User: What surface does this 88-residue minibinder cover on its target, an Asp23/Gls24 family envelope stress response protein from an Erysipelotrichaceae bacterium?

Target: MIKLSDNENGIIVLKKDVFTSIAYISALEEKGILLDKGTFKKHVTCKIQEGKVSVAIDLKIRYGQNVQKTCTNVQNRVYKSIHDMTDIKCEVVDVNVIGFNFSAQ

Starting binder: SELQKFVDEFNKAKDAKEQKKVIKKYAKEAKKLFKKAKKKGDKEAMLNALILLSAVAEAGGKPPGILLTMKNGDYTINEKAFEALLNQ

Structure prediction before any mutation:
């Protein structure tokens, strides 16, 4: 968990599930990828260490997409979304490609 | 492309026996292409061979694990996962 504030107004704490949910939702906006329909906890993981947030995302890339550009776009979307919604700058966002999708169907 | 050839031959196969032959043929081709690309240090060719092998593995019902990881602006191909796919 991440402590956002600890002052006269109280304590605000963010749990890992906040970061993984934001990462999952923002990664889904990249049209060149597929995330499995299973639980997102298996495909999006978060590590919080010494107040630093790191995220890893396992995904498939649609055939024909540029791998470098598509993965970079996912990274940037996740970085931006977490920062915009929590004011936390992630230390790391890693993208693991676990396959390619060849079906236009 | 070699992927297009695989898809065409796989779709033309009349039964599961012929489909297995196409899978075996292109698994061998993907291995050859990857080894050749690795010797040349040709990262694009290595990626194309990995894409072909991924398609062949999916057609054979054995999806791969992590194939590559994007870190700090560039990706790294997981060669151990590639070798594991070849042994399926």
């Amino acid at each position: 968990m991440i402590k956002l504030s600890d002052n006269e107004n109280g304590i605000i704490v963010l749990k890992k599930d906040v970061f993984t949910s934001i990462a999952y939702i923002s990664a889904l906006e990249e049209k060149g990828i597929l995330l499995d329909k299973g639980t997102f906890k298996k495909h999006v993981t978060c590590k919080i260490q010494e107040g630093k947030v790191s995220v890893a995302i396992d995904l498939k890339i649609r055939y024909g997409q540029n791998v470098q550009k598509t993965c970079t776009n996912v990274q940037n979307r996740v970085y931006k979304s977490i920062h915009d919604m929590t004011d936390i700058k992630c230390e790391v966002v890693d993208v693991n490609v676990i396959g390619f999708n060849f079906s236009a169907q | 492309s070699e992927l297009q050839k695989f898809v065409d031959e796989f779709n033309k196969a009349k039964d599961a026996k012929e489909q297995k032959k196409v899978i075996k043929k292109y698994a061998k081709e993907a291995k050859k292409l990857f080894k050749k690309a690795k010797k040349k240090g040709d990262k694009e060719a290595m990626l194309n061979a990995l894409i072909l092998l991924s398609a062949v593995a999916e057609a054979g019902g054995k999806p791969p694990g992590i194939l590559l990881t994007m870190k700090n602006g560039d990706y790294t191909i997981n060669e151990k996962a590639f070798e594991a796919l070849l042994n399926q």

Advisor: It covers a strand, a neighboring helix and nearby loops. The binder's first strand, Leu67 to Met70, pairs with the target strand through backbone hydrogen bonds to Val95 and Val97, while its side chains reach the target helix at Val67, Gln68 and Cys71. The binder's first and third helices lie against an aromatic patch formed by target loop residues Tyr63, Phe100 and Phe102.

All structures and binding effects here are computed, not measured, and may be mistaken.

User: The first step is L47F/A55V. What happens?

Advisor: In the binder's third helix, Leu47 rests on target Val67 and Ala55 on target Phe102. The pair scores far below the start, which remains the running best. No reliable binding arrangement emerges. Both replacements are larger, so crowding is plausible, but neither can be singled out.

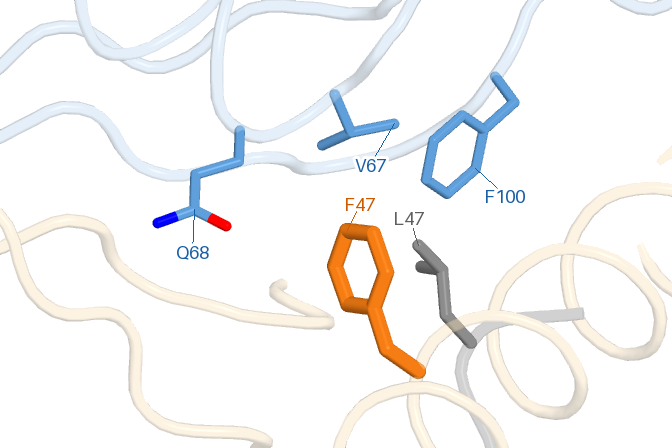
L47F beside target Val67, Gln68 and Phe100, with the old side chain gray, the new one orange and target residues blue. Dashes in these pictures mark polar contacts in a single prediction; the description keeps to bonds found in a majority of the models.

User: What about G65Q/K71N?

Advisor: Both are binder loop positions. Gly65 grazes target Val97 and Ile98, and Lys71 forms a salt bridge with target Asp94. The pair is predicted to be tolerated, with no real gain, and is not kept. Gln65 and Asn71 make only faint contacts, and the salt bridge from binder Glu58 to target Lys60 also disappears, suggesting that neither charge pair is essential.

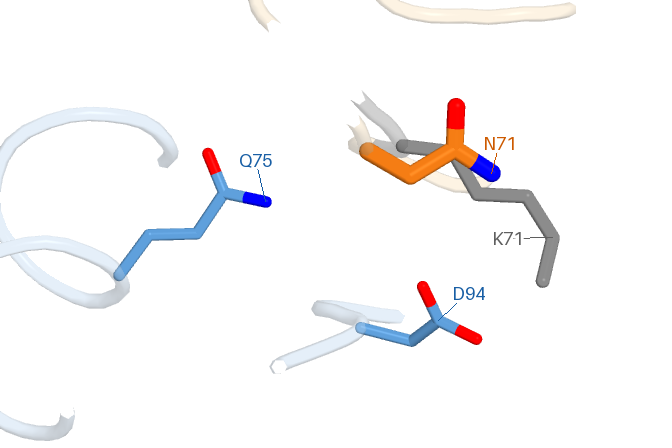
K71N near target Gln75 and Asp94.

User: And L68S?

Advisor: Binder Leu68, in the pairing strand, nestles against target Val67 and Val97 and shares a backbone hydrogen bond with the latter. Predicted affinity falls steeply, and the binder cannot be placed with confidence. Serine can make the same backbone bonds, so the likely loss is the hydrophobic side chain covering the valines.

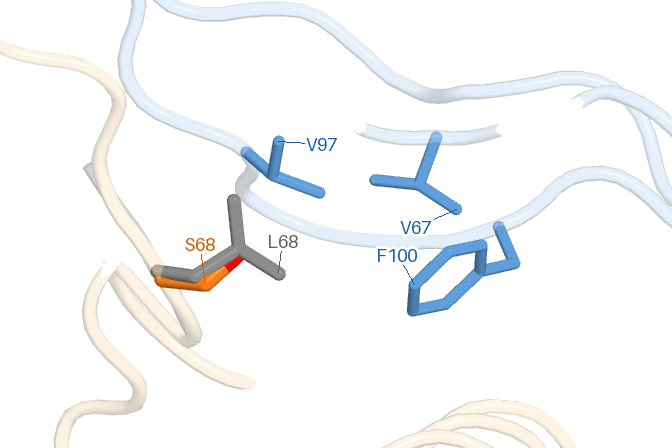
L68S with target Val67, Val97 and Phe100.

User: How does E58Q/M70Y fare?

Advisor: Binder Glu58, in the third helix, pairs with target Lys60. Binder Met70 lies against target Gln68 and Cys71, with its backbone bonded to target Gln75 and Val95. The variant scores below the start and yields no dependable complex. A rigid ring may fit poorly where methionine bends, though the two mutations are not separated.

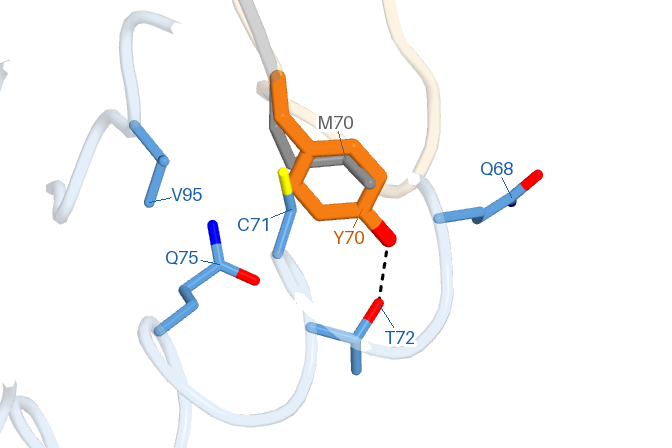
M70Y among target Gln68, Cys71, Thr72, Gln75 and Val95.

User: What does I66R do?

Advisor: Binder Ile66, just before the pairing strand, leans on target Asn96. The mutation is predicted to be damaging, so the start stays. Arginine's contacts are uncertain, but branched isoleucine may be better at holding the extended backbone that leads into the strand.

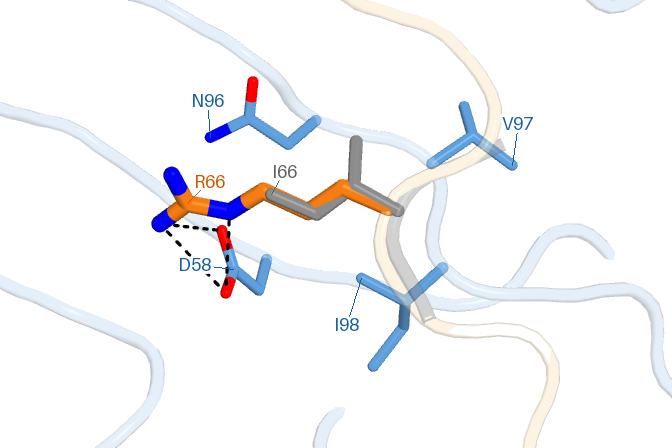
I66R near target Asp58, Asn96, Val97 and Ile98.

User: What comes of L3A/S54Y?

Advisor: Leu3, in the binder's first helix, touches target Tyr63 and Phe102, while Ser54, in its third, hardly reaches target Gly99, Phe100 and Phe102. Predicted affinity rises, and this becomes the running best. Tyr54 lies against that whole stretch of loop, while Ala3 loses most of its contact. The added ring plausibly outweighs that loss, although neither mutation is tested alone.

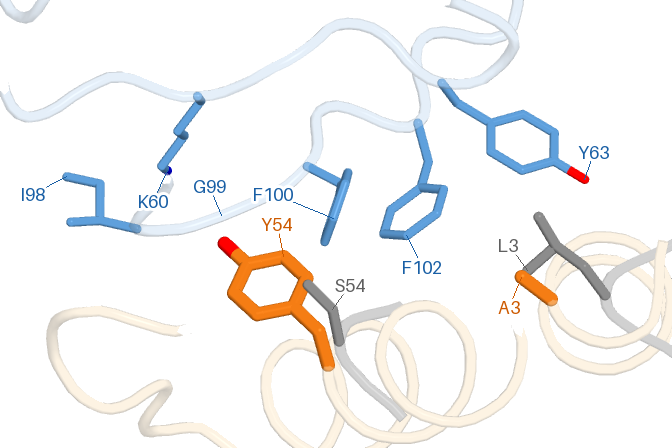
S54Y and L3A with target Lys60, Tyr63, Ile98, Gly99, Phe100 and Phe102.

User: Then Y54T?

Advisor: Binder Tyr54 spans target Gly99, Phe100 and Phe102. Threonine scores below it, so tyrosine stays. Thr54 reaches only Phe100, and renewed contact between binder Ala3 and target Tyr63 apparently does not make up for the reduced coverage.

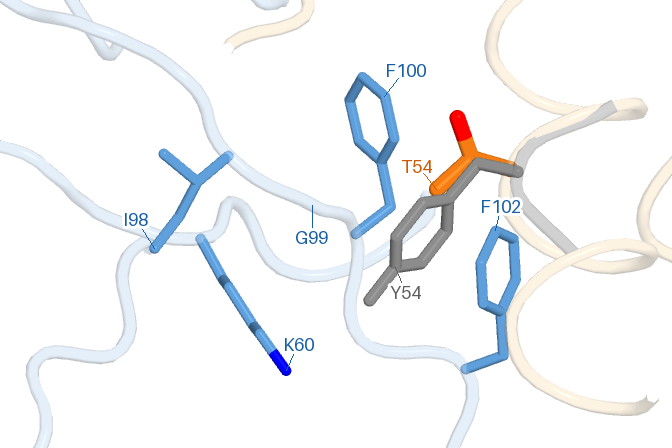
Y54T beside target Lys60, Ile98, Gly99, Phe100 and Phe102.

User: What is predicted for L68R/K71I/G73R?

Advisor: Binder Leu68 covers target Val67 and Val97, Lys71 pairs with target Asp94, and the loop backbone at Gly73 bonds to target Gln68. The combination scores far below the running best, with no trustworthy placement. Burying arginine's charge against valines is a likely cost, and replacing glycine could also strain the turn.

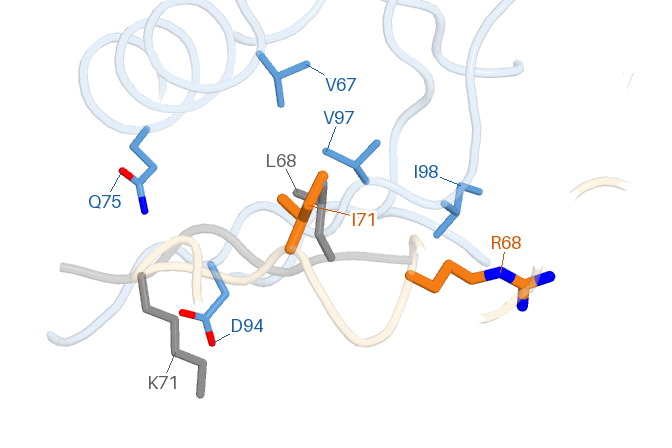
L68R and K71I with target Val67, Gln75, Asp94, Val97 and Ile98.

User: And Y54L/E58M?

Advisor: Binder Tyr54 covers the target's aromatic loop, while Glu58 now only brushes target Lys60, Phe100 and Phe102. This step is predicted to be severely damaging and is dropped. There are no reliable contacts to explain why, but making both side chains nonpolar does not appear to suit this loop.

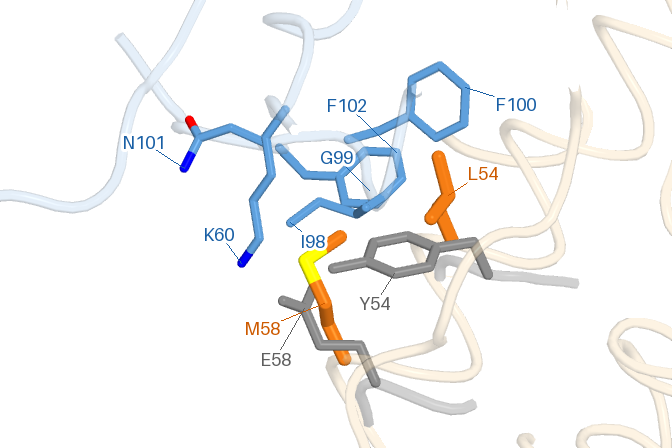
Y54L and E58M, laid onto the earlier design's pose, with target Lys60, Ile98, Gly99, Phe100, Asn101 and Phe102.

User: How about Y54Q/E58G/M70Y?

Advisor: This changes the same two binder positions facing the loop, plus Met70, which lies on target Gln68, Cys71 and Gln75. Predicted affinity falls far below that of the running best, and the complex is unresolved. Lost ring contact, a helix loosened by glycine and crowding at position 70 could each contribute.

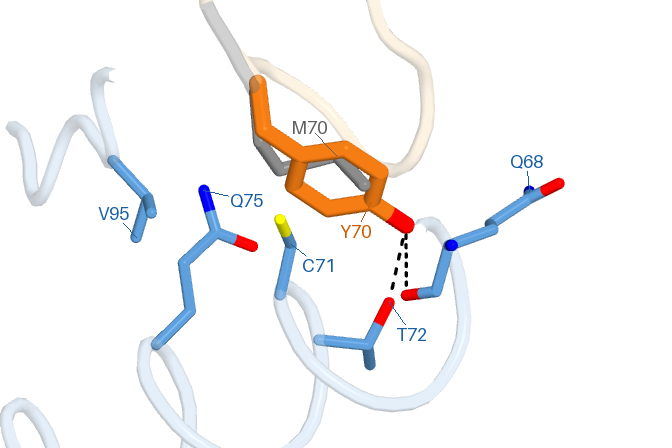
M70Y against target Gln68, Cys71, Thr72, Gln75 and Val95.

User: What happens with Q4N/M70L/D74S?

Advisor: Gln4, in the binder's first helix, skims target Tyr63, loop residue Asp74 skims target Gln68, and Met70 sits against the target helix. The variant scores far below the running best and has no convincing bound arrangement. Position 70 is the most involved of the three, so leucine's branching is a suspect, but it is not isolated.

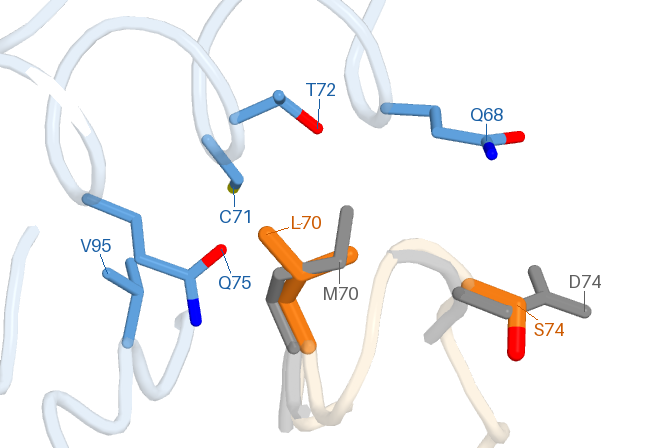
M70L and D74S near target Gln68, Cys71, Thr72, Gln75 and Val95.

User: And M70Q?

Advisor: Binder Met70 touches target Gln68, Cys71 and Gln75 but hydrogen bonds only through its backbone. The mutation is predicted to be advantageous and joins the running best. Gln70 keeps the backbone bonds and the packing on target Gln68 and Cys71, and adds hydrogen bonds to target Thr72, Gln75 and the Gln68 backbone. Binder Asp74 also settles against Gln68. Glutamine probably fits because it offers a similar reach with a polar tip that matches this helix face.

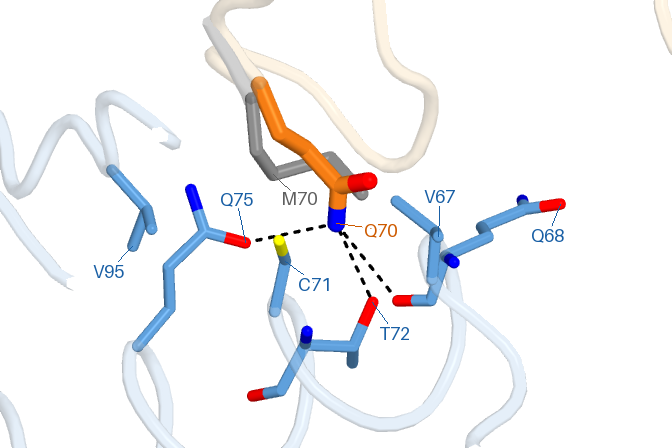
M70Q with target Val67, Gln68, Cys71, Thr72, Gln75 and Val95.

User: What does V7M change?

Advisor: Val7, in the binder's first helix, contacts target Phe102. Methionine scores above it and is carried forward. Met7 meets the same ring, so the contacts alone do not explain the gain, though a longer, flexible chain may fit it more closely.

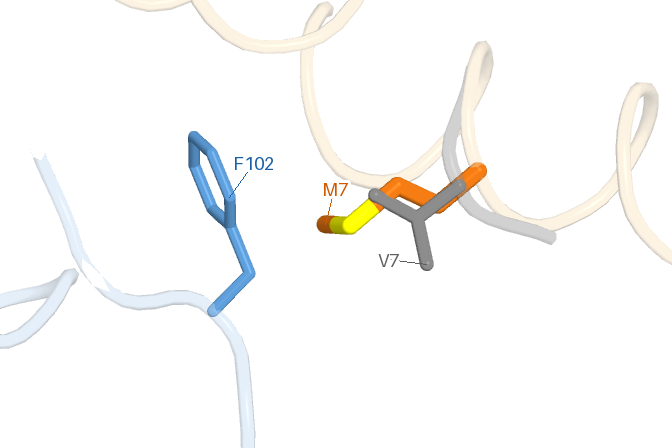
V7M next to target Phe102.

User: What about Y54N/E58Q/A81E?

Advisor: Binder Tyr54 covers target Gly99, Phe100 and Phe102, Glu58 touches that region only lightly, and Ala81, in the fourth helix, has no steady partner. Predicted affinity rises, and all three mutations enter the running best. Asn54 and Gln58 both hydrogen bond to the backbone of target Phe100, with Asn54 resting on that residue and Gln58 on Phe102. Glu81 finds no steady partner either, and binder Asp74 loses its packing on target Gln68. The amides plausibly repay the lost ring by satisfying the loop's backbone, though the credit cannot be divided.

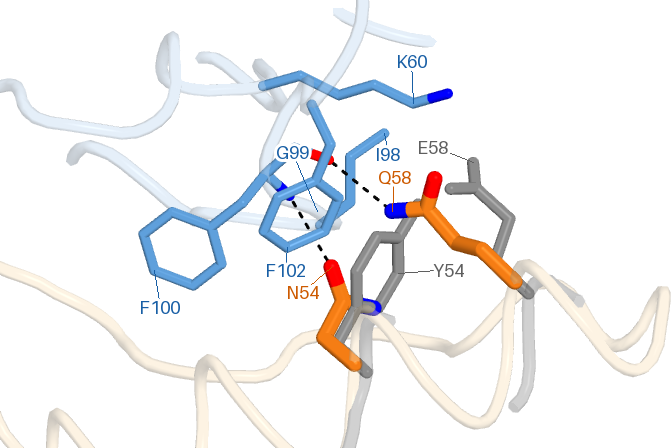
Y54N and E58Q with target Lys60, Ile98, Gly99, Phe100 and Phe102.

User: How does L68I/T69D do?

Advisor: In the binder strand, Leu68 covers target Val67 and Val97, and Thr69 hydrogen bonds to target Asn96. The pair is predicted to be highly damaging and is discarded. Without a reliable complex the cause is uncertain: isoleucine may be shaped poorly for the valines, and aspartate generally disfavors strands.

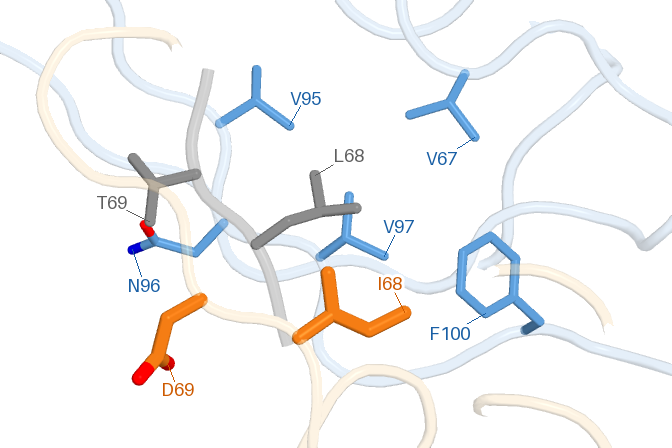
L68I and T69D, laid onto the earlier design's pose, with target Val67, Val95, Asn96, Val97 and Phe100.

User: And A55E?

Advisor: Binder Ala55 sits against target Phe102. Glutamate scores below the running best, so alanine stays. Glu55 still touches the ring, and binder Asp74 regains target Gln68, but Asn54 and Gln58 lose their bonds to target Phe100 and Ala3 slips off target Tyr63. The larger, charged side chain probably disturbs how the helices sit on the patch.

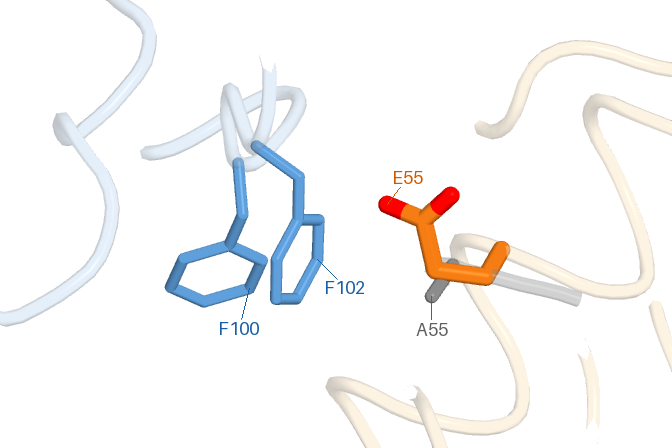
A55E beside target Phe100 and Phe102.

User: What follows from Q58L?

Advisor: Binder Gln58 bonds to the target's Phe100 backbone and rests on Phe102. Predicted affinity is about unchanged, and the running best keeps glutamine. Leu58 retains the ring contact without the hydrogen bond, and binder Asn54 now reaches Phe102 too, so packing may offset the lost bond.

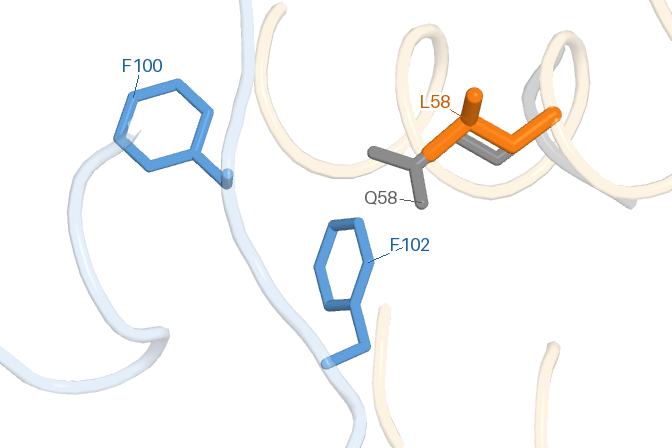
Q58L with target Phe100 and Phe102.

User: Which design is best overall, and what does this target want from a binder?

Advisor: The best carries L3A/V7M/S54N/E58Q/M70Q/A81E. It scores far above the start, and its interface is predicted with confidence.

Final binder: SEAQKFMDEFNKAKDAKEQKKVIKKYAKEAKKLFKKAKKKGDKEAMLNALILLNAVAQAGGKPPGILLTQKNGDYTINEKEFEALLNQ

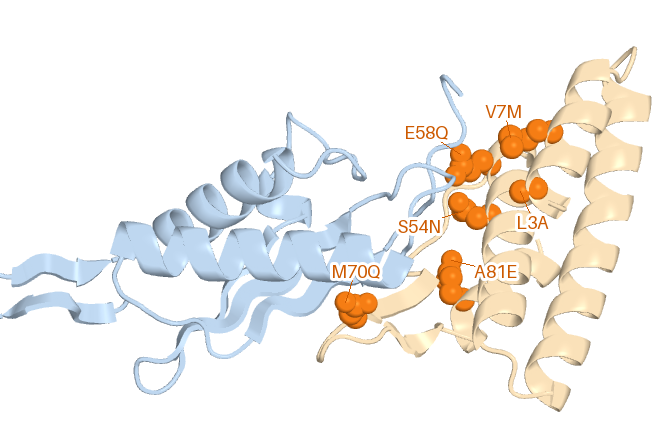
The whole final complex, with the target pale blue, the binder pale orange and side chains that differ from the start as orange spheres.

The predictions favor a binder strand paired with target Val95 and Val97, with Ile66 leading into it, Leu68 covering target Val67 and Val97, and Thr69 bonding to target Asn96. At binder position 70 they favor glutamine, whose slim chain and amide suit target Gln68, Thr72 and Gln75.

Over the target's aromatic patch, they favor nonpolar contact from binder Met7, Ile51 and a small Ala55, together with Asn54 and Gln58 bonding to the target's Phe100 backbone. Leucine is tolerated at 58 alongside Asn54, and the starting salt bridges appear dispensable.

They argue against serine at binder position 68, arginine at 66, glutamate at 55 and threonine in place of tyrosine at 54. The case against arginine or isoleucine at 68, tyrosine or leucine at 70, and extra bulk at 47 is less certain, because those changes appear only alongside other mutations.